# Designing a minibinder for an Actinomycetes winged helix protein

The target is a winged helix DNA-binding domain-containing protein from Actinomycetes.

Target sequence: MPPSDFDPVLLDPTRLSIVSLLAGVEWAEFSWVRESVGLSPSALSKQVTTLGNHGYVEVDKGYVGKRPRTWLNLSAQGREALESHVAALQRIVDDSRQAARAHQPRPDETRRPGRPSAATDPQTDDGRTGPRDG

Starting binder: SEEEEERRLERAERLVRRMREAGLSEEDIRELVLGRGPGFLAYPGAPPPRSAEEVGEFYRRAFRRLGLSEESTEELAEAMKAIYDYLSQ

This is the structural model for those sequences.
């Protein structure tokens, strides 16, 4: 199925921040990612679960001594989704700019400041001279 | 001035319209610049962005991490700021 222009998973700014951070490294420790994006441990864990369920983030778990350690990596699928999402954003901005440049300015948009003309009642074409000219 | 505000509003309206044509719902568009759930700044209790500048800084940081050119980064960030201003009216 062709992707829509945008990826619903990456519309969320928090998830976008996480995947963009991971795009610049390979296998980052969970705590480093958490500090870098400013999330609590539980908030990051929830986002990693969501990203993992979509196949965008890989998780490797192990131990250092008795303490669990978790490592995160952007998958090839996640990298492609991110690149497509950013390209879609860029396309929207490019299209909007092209439409604005193609718009022709009106020669005298201010034209109608109001027609005081209304004044010229048809039957009064001219006023005073008029009849008796006078 | 007021004319500059009107032009900024028109640009934002055009961006939003094109996003809708691309399949985004109103909720999706709001999510881009206001976030969903606990907040845009991604920490517990964080409020939504208080200004277009906060939105711009967030997106500039994200796009720079991706390695986009300085021009593309700024252009996209300014687009997000315009959408924020539009939705804040």
């Amino acid at each position: 199925m062709p992707p829509s222009d945008f990826d619903p998973v990456l519309l969320d700014p928090t998830r976008l921040s996480i995947v963009s951070l991971l795009a610049g490294v390979e296998w980052a420790e969970f705590s480093w990612v958490r500090e870098s994006v400013g999330l609590s441990p539980s908030a990051l864990s929830k986002q990693v679960t969501t990203l993992g369920n979509h196949g965008y983030v890989e998780v490797d778990k192990g131990y250092v001594g008795k303490r669990p350690r978790t490592w995160l990596n952007l998958s090839a699928q996640g990298r492609e989704a991110l690149e497509s999402h950013v390209a879609a954003l860029q396309r929207i901005v490019d299209d909007s700019r092209q439409a604005a440049r193609a718009h022709q300015p009106r020669p005298d948009e201010t034209r109608r400041p109001g027609r005081p003309s209304a004044a010229t009642d048809p039957q009064t074409d001219d006023g005073r001279t008029g009849p008796r000219d006078g | 001035s007021e004319e500059e505000e009107e032009r900024r509003l028109e640009r934002a309206e055009r961006l939003v319209r094109r996003m809708r044509e691309a399949g985004l719902s109103e909720e999706d568009i709001r999510e881009l610049v206001l976030g969903r759930g606990p907040g845009f700044l991604a920490y517990p209790g964080a409020p939504p962005p208080r200004s277009a500048e906060e939105v711009g800084e967030f997106y500039r940081r994200a796009f720079r991490r991706l390695g986009l050119s300085e021009e593309s980064t700024e252009e996209l960030a300014e687009a997000m700021k315009a959408i924020y201003d539009y939705l804040s009216q």

Every structure and outcome here comes from computation, with nothing measured by experiment.

## 1. What does E31->Q do in the binder's second helix?

Predicted binding is essentially unchanged, so the starting design remains the incumbent. Binder E31 lies against target L11 and D12, putting two negative charges close together. Glutamine keeps both contacts without the charge, which suggests that the repulsion costs little.

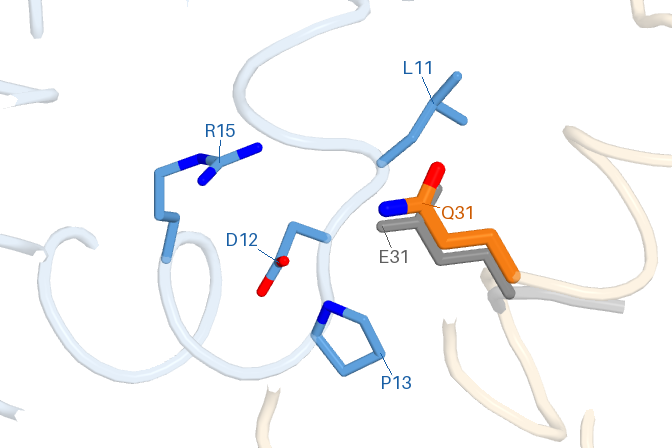
E31->Q beside target L11, D12, P13 and R15, with the old side chain gray, the new one orange and the target's residues blue. Throughout, dashed lines are the polar contacts of just the one model drawn; the description keeps to bonds found in a majority of the models.

## 2. How does L68->I fare in a binder loop?

It scores level with the incumbent and is dropped. Leucine rests on target V86, while isoleucine, which branches nearer the backbone, only grazes V86 and Q90. Binder L66 now reaches V86, perhaps making up the difference.

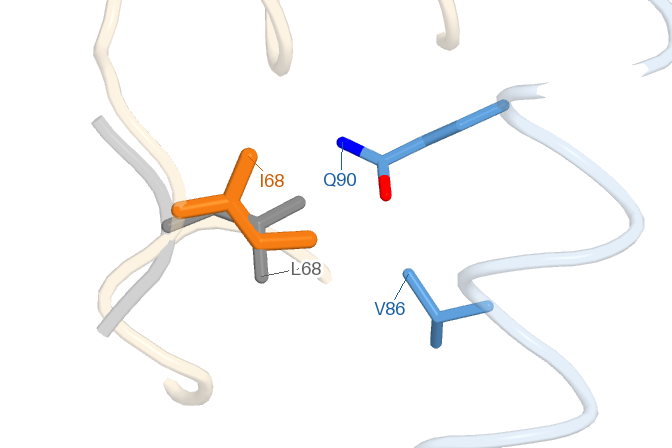
L68->I near target V86 and Q90.

## 3. What follows from L76->E in the fourth helix?

Predicted binding is greatly reduced, and the swap is discarded. Binder L76 sits against L89, Q90 and V93 on a target helix, whereas the glutamate variant has no reliable placement. Burying a charge against this largely nonpolar patch probably costs too much.

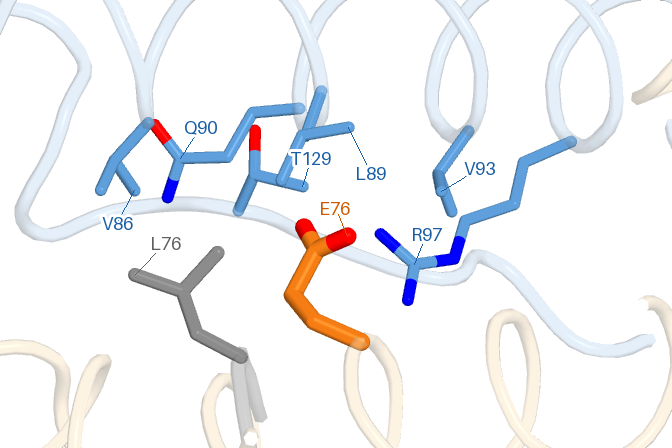
L76->E with target V86, L89, Q90, V93 and R97.

## 4. Where does A22->R, in the first helix, leave the design?

It scores about the same, and the incumbent stays. Alanine touches target F6. Arginine instead forms salt bridges with target D5 and D95 and leans on I92 and R91. The nearby positive charge of R91, together with the cost of pulling charged groups from water, may cancel the gain.

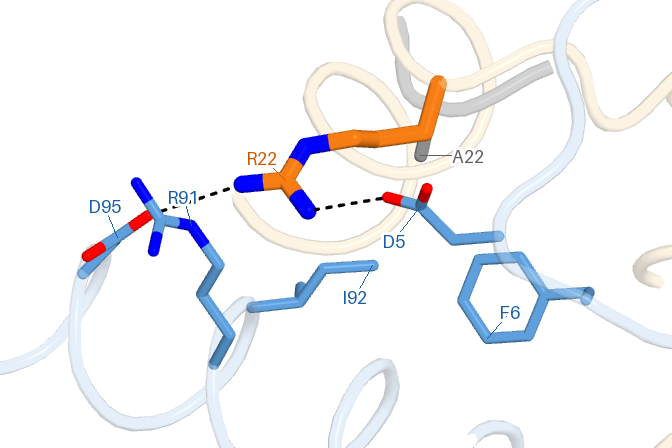
A22->R among target D5, F6, R91, I92 and D95.

## 5. What happens with A62->D and L66->Q in the third helix?

The pair scores far below the incumbent and is set aside. Binder A62 brushes target S20, and L66 contacts S20 and L82. Neither polar replacement holds a steady contact, the binder shifts, and its A42 leaves target T14 and L39. This helix face seems to need nonpolar side chains, though the blame cannot be divided.

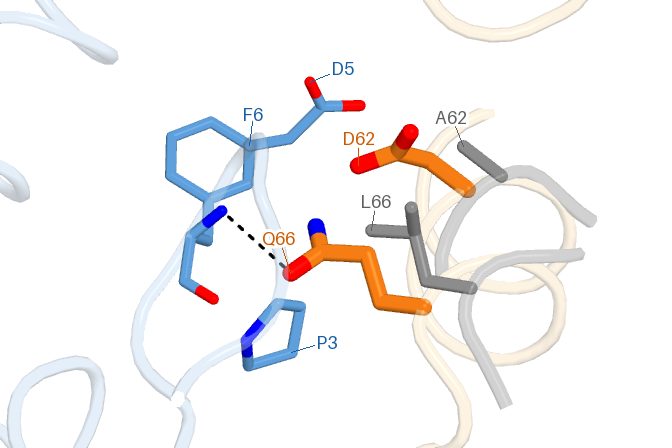
A62->D and L66->Q near target P3, D5 and F6, with the old binder laid onto the new pose.

## 6. How do L24->V and F58->L perform together?

They are far inferior by the score, so neither is kept. Binder loop residue L24 covers target F6 and L11, and F58 in the third helix meets P13 and S17. With both shortened, no dependable binding position emerges. Lost nonpolar contact is a plausible cause, at either site or both.

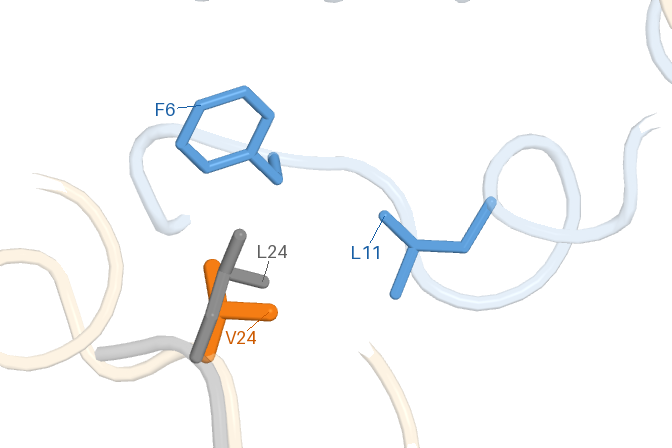
L24->V by target F6 and L11, with the variant laid onto the earlier design's pose.

## 7. What comes of combining L15->A and L32->F?

Predicted binding is sharply reduced, and the incumbent stands. In the binder's first helix, L15 spans target I92, V93 and S96, while L32 in the second touches target L11. How the variant would dock is uncertain. Alanine may leave a gap or phenylalanine may crowd its neighbours, but the pairing cannot tell us which.

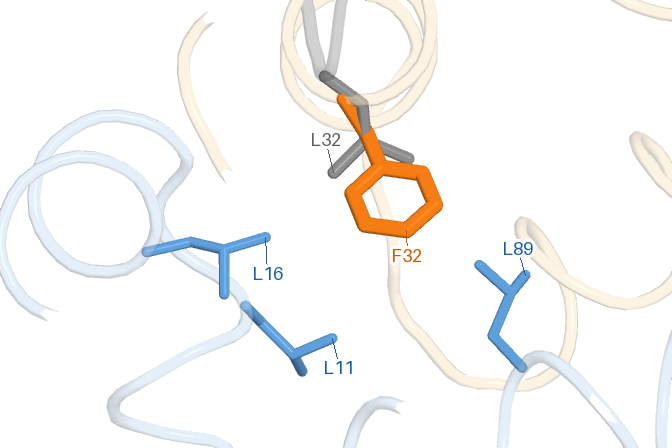
L32->F with target L11, L16 and L89.

## 8. What about L76->D?

This swap scores far below the incumbent and is dropped. Leucine's contacts with target L89, Q90 and V93 again give way to an unresolved placement. Aspartate is shorter than glutamate but equally charged, supporting the inference that this patch tolerates acids poorly.

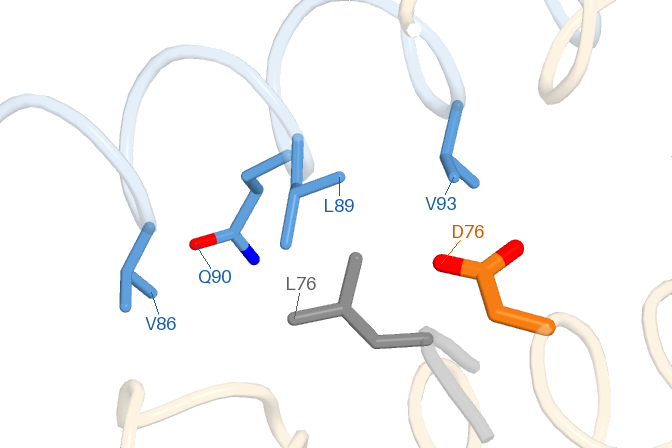
L76->D by target V86, L89, Q90 and V93, with the variant laid onto the earlier design's pose.

## 9. What is the effect of E13->R with L66->V?

Predicted binding is improved, and this design becomes the incumbent. Binder position 13, in the first helix, has no steady target contact before or after. V66 retains leucine's contacts with target S20 and L82.

Elsewhere, the backbone of binder A42 gains a hydrogen bond to target T14, Y43 replaces A42 against target L39, and binder R65 loses its hydrogen bond to S17. A subtly better fit is possible, but neither swap can be credited alone.

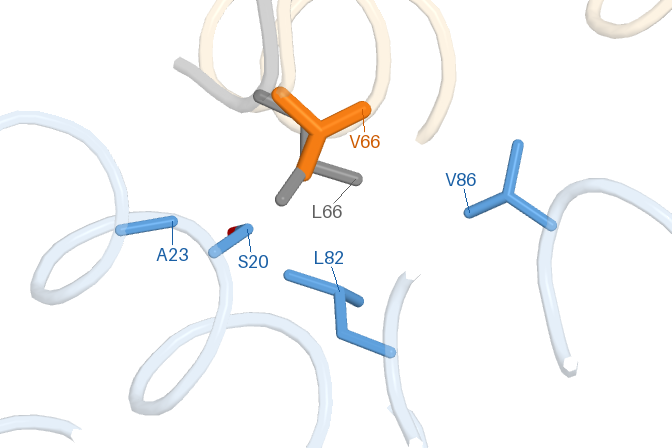
L66->V among target S20, A23, L82 and V86.

## 10. How does the loop swap R36->K turn out?

Predicted binding is about unchanged, and R36 stays. This binder arginine lies near the like charge of target R15. Lysine makes no steady contact and the binder shifts, so any relief from repulsion appears to bring no net benefit.

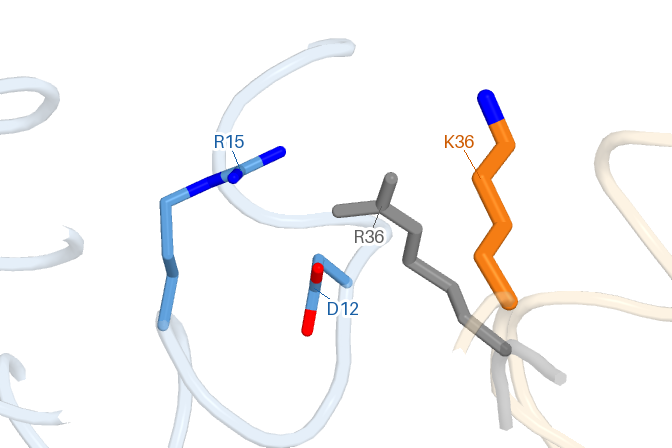
R36->K near target D12 and R15.

## 11. What does E31->N do?

It is inferior by the score and is not carried forward. Where glutamate lies against target L11 and D12, the shorter asparagine merely skims L11 and P13. The binder moves, and its S72 gains a hydrogen bond to target Q90. Since glutamine was tolerated earlier, reach probably matters more here than charge.

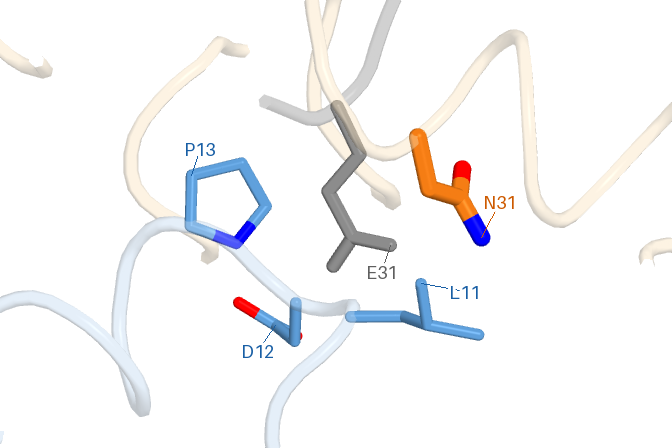
E31->N beside target L11, D12 and P13.

## 12. How does the design respond to E3->L and L76->R?

It scores far below the incumbent, and both swaps are discarded. Binder E3, in the first helix, has no steady target contact, whereas L76 faces target L89, Q90 and V93. The variant cannot be placed with confidence. The two acid results make a charge at 76 the likelier cause, although arginine is not tested alone.

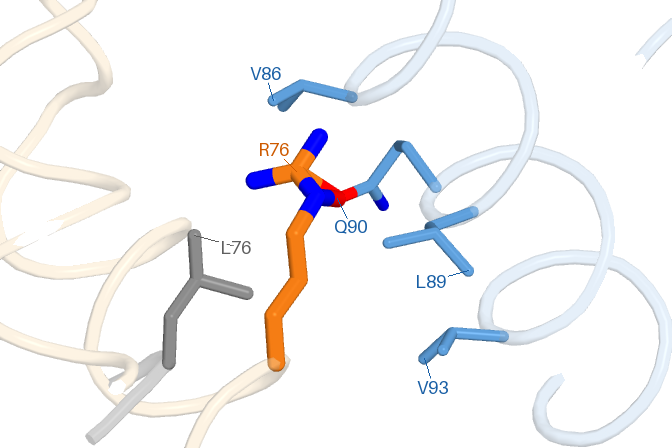
L76->R with target V86, L89, Q90 and V93.

## 13. What results from R17->E plus E31->F?

Predicted binding is reduced, leaving the incumbent in place. Binder position 17, in the first helix, makes no steady target contact either way. F31 gives up target L11 and D12 for a glancing touch on P13. A rigid ring may suit this spot less than a flexible polar chain, but the charge reversal at 17 could also contribute.

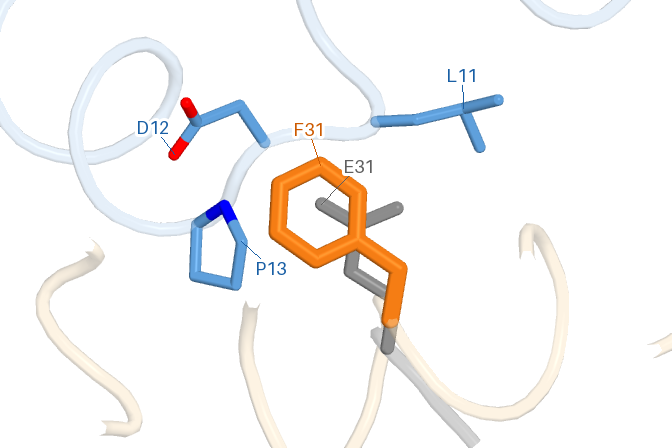
E31->F beside target L11, D12 and P13.

## 14. How does A62->V fare in the third helix?

It is superior by the score and becomes the incumbent, retaining R13 and V66. Alanine hardly reaches target S20, while valine settles against both S20 and L16. Its two extra carbons probably fill spare room with nonpolar surface, which would also fit the poor showing of the variant containing D62. The gain comes even though binder L76 and M80 lose contact with target L89.

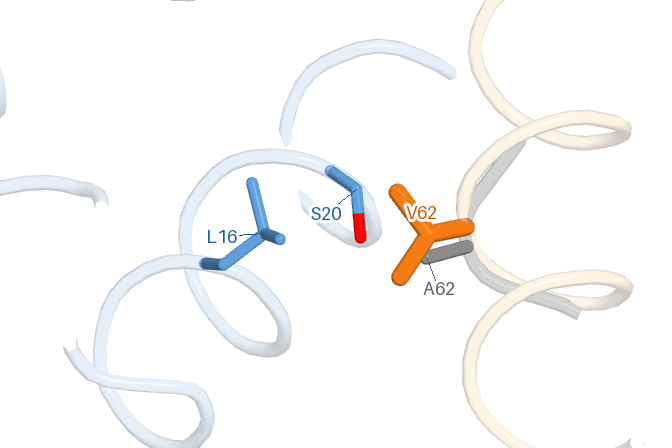
A62->V with target L16 and S20.

## 15. What does E31->Q do in this background?

Predicted binding is again virtually unchanged, so E31 remains. Glutamine preserves the contacts with target L11 and D12, and removing the charge beside D12 still brings no clear advantage.

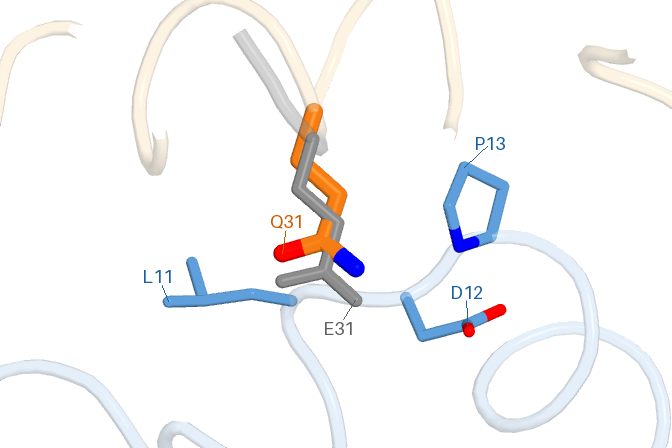
E31->Q next to target L11, D12 and P13.

## 16. What happens with L68->A?

The variant scores roughly even with the incumbent and is not adopted. Alanine loses the loop's contact with target V86, and binder E75 and L76 slip off V93, with L76 also leaving Q90. Meanwhile, binder F58 reaches target L16, and hydrogen bonds form from the A22 backbone to target S4 and from S72 to target Q90. These gains may offset the losses.

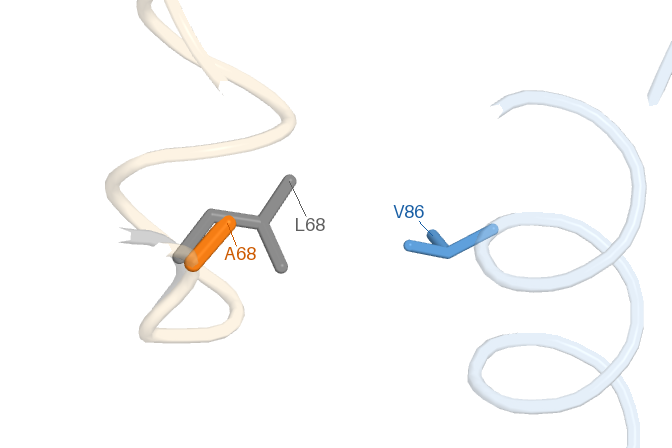
L68->A near target V86.

## Which design comes out best?

The round 14 design, carrying E13->R, A62->V and L66->V, scores far above the start and has a confidently predicted interface.

Final binder: SEEEEERRLERARRLVRRMREAGLSEEDIRELVLGRGPGFLAYPGAPPPRSAEEVGEFYRRVFRRVGLSEESTEELAEAMKAIYDYLSQ

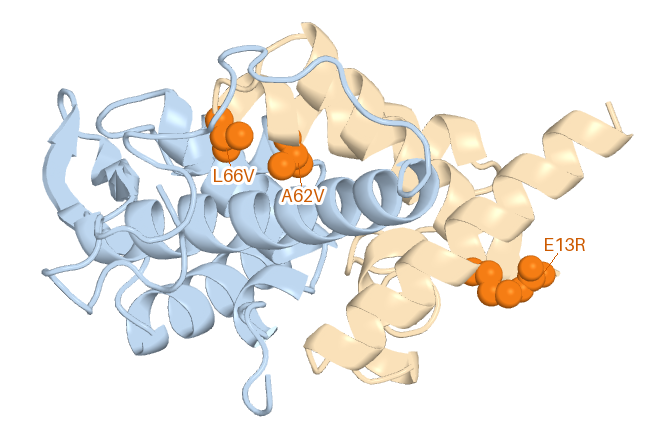
The final complex, with the target pale blue, the binder pale orange and the side chains that differ from the start as orange spheres.

## What does this target want from a binder?

The predictions favor nonpolar cover over target L16, S20, L82 and V86. Valine at binder position 62 is the only isolated improvement. Valine also suits 66, and F63 helps cover target V86 and L89.

They also favor keeping binder L76 against the target helix bearing V93. Binder L15, L24, L32 and F58 are prudent to retain, although they were changed only in pairs. At 31, long, flexible glutamate or glutamine suits target L11 and D12. Position 68 is forgiving among the nonpolar residues tried.

The modelled results argue against charge at 76, polar residues at 62 and 66 together, and shortening 31 to asparagine. Adding salt bridges at 22 or removing the like charge at 31 offers no clear predicted gain.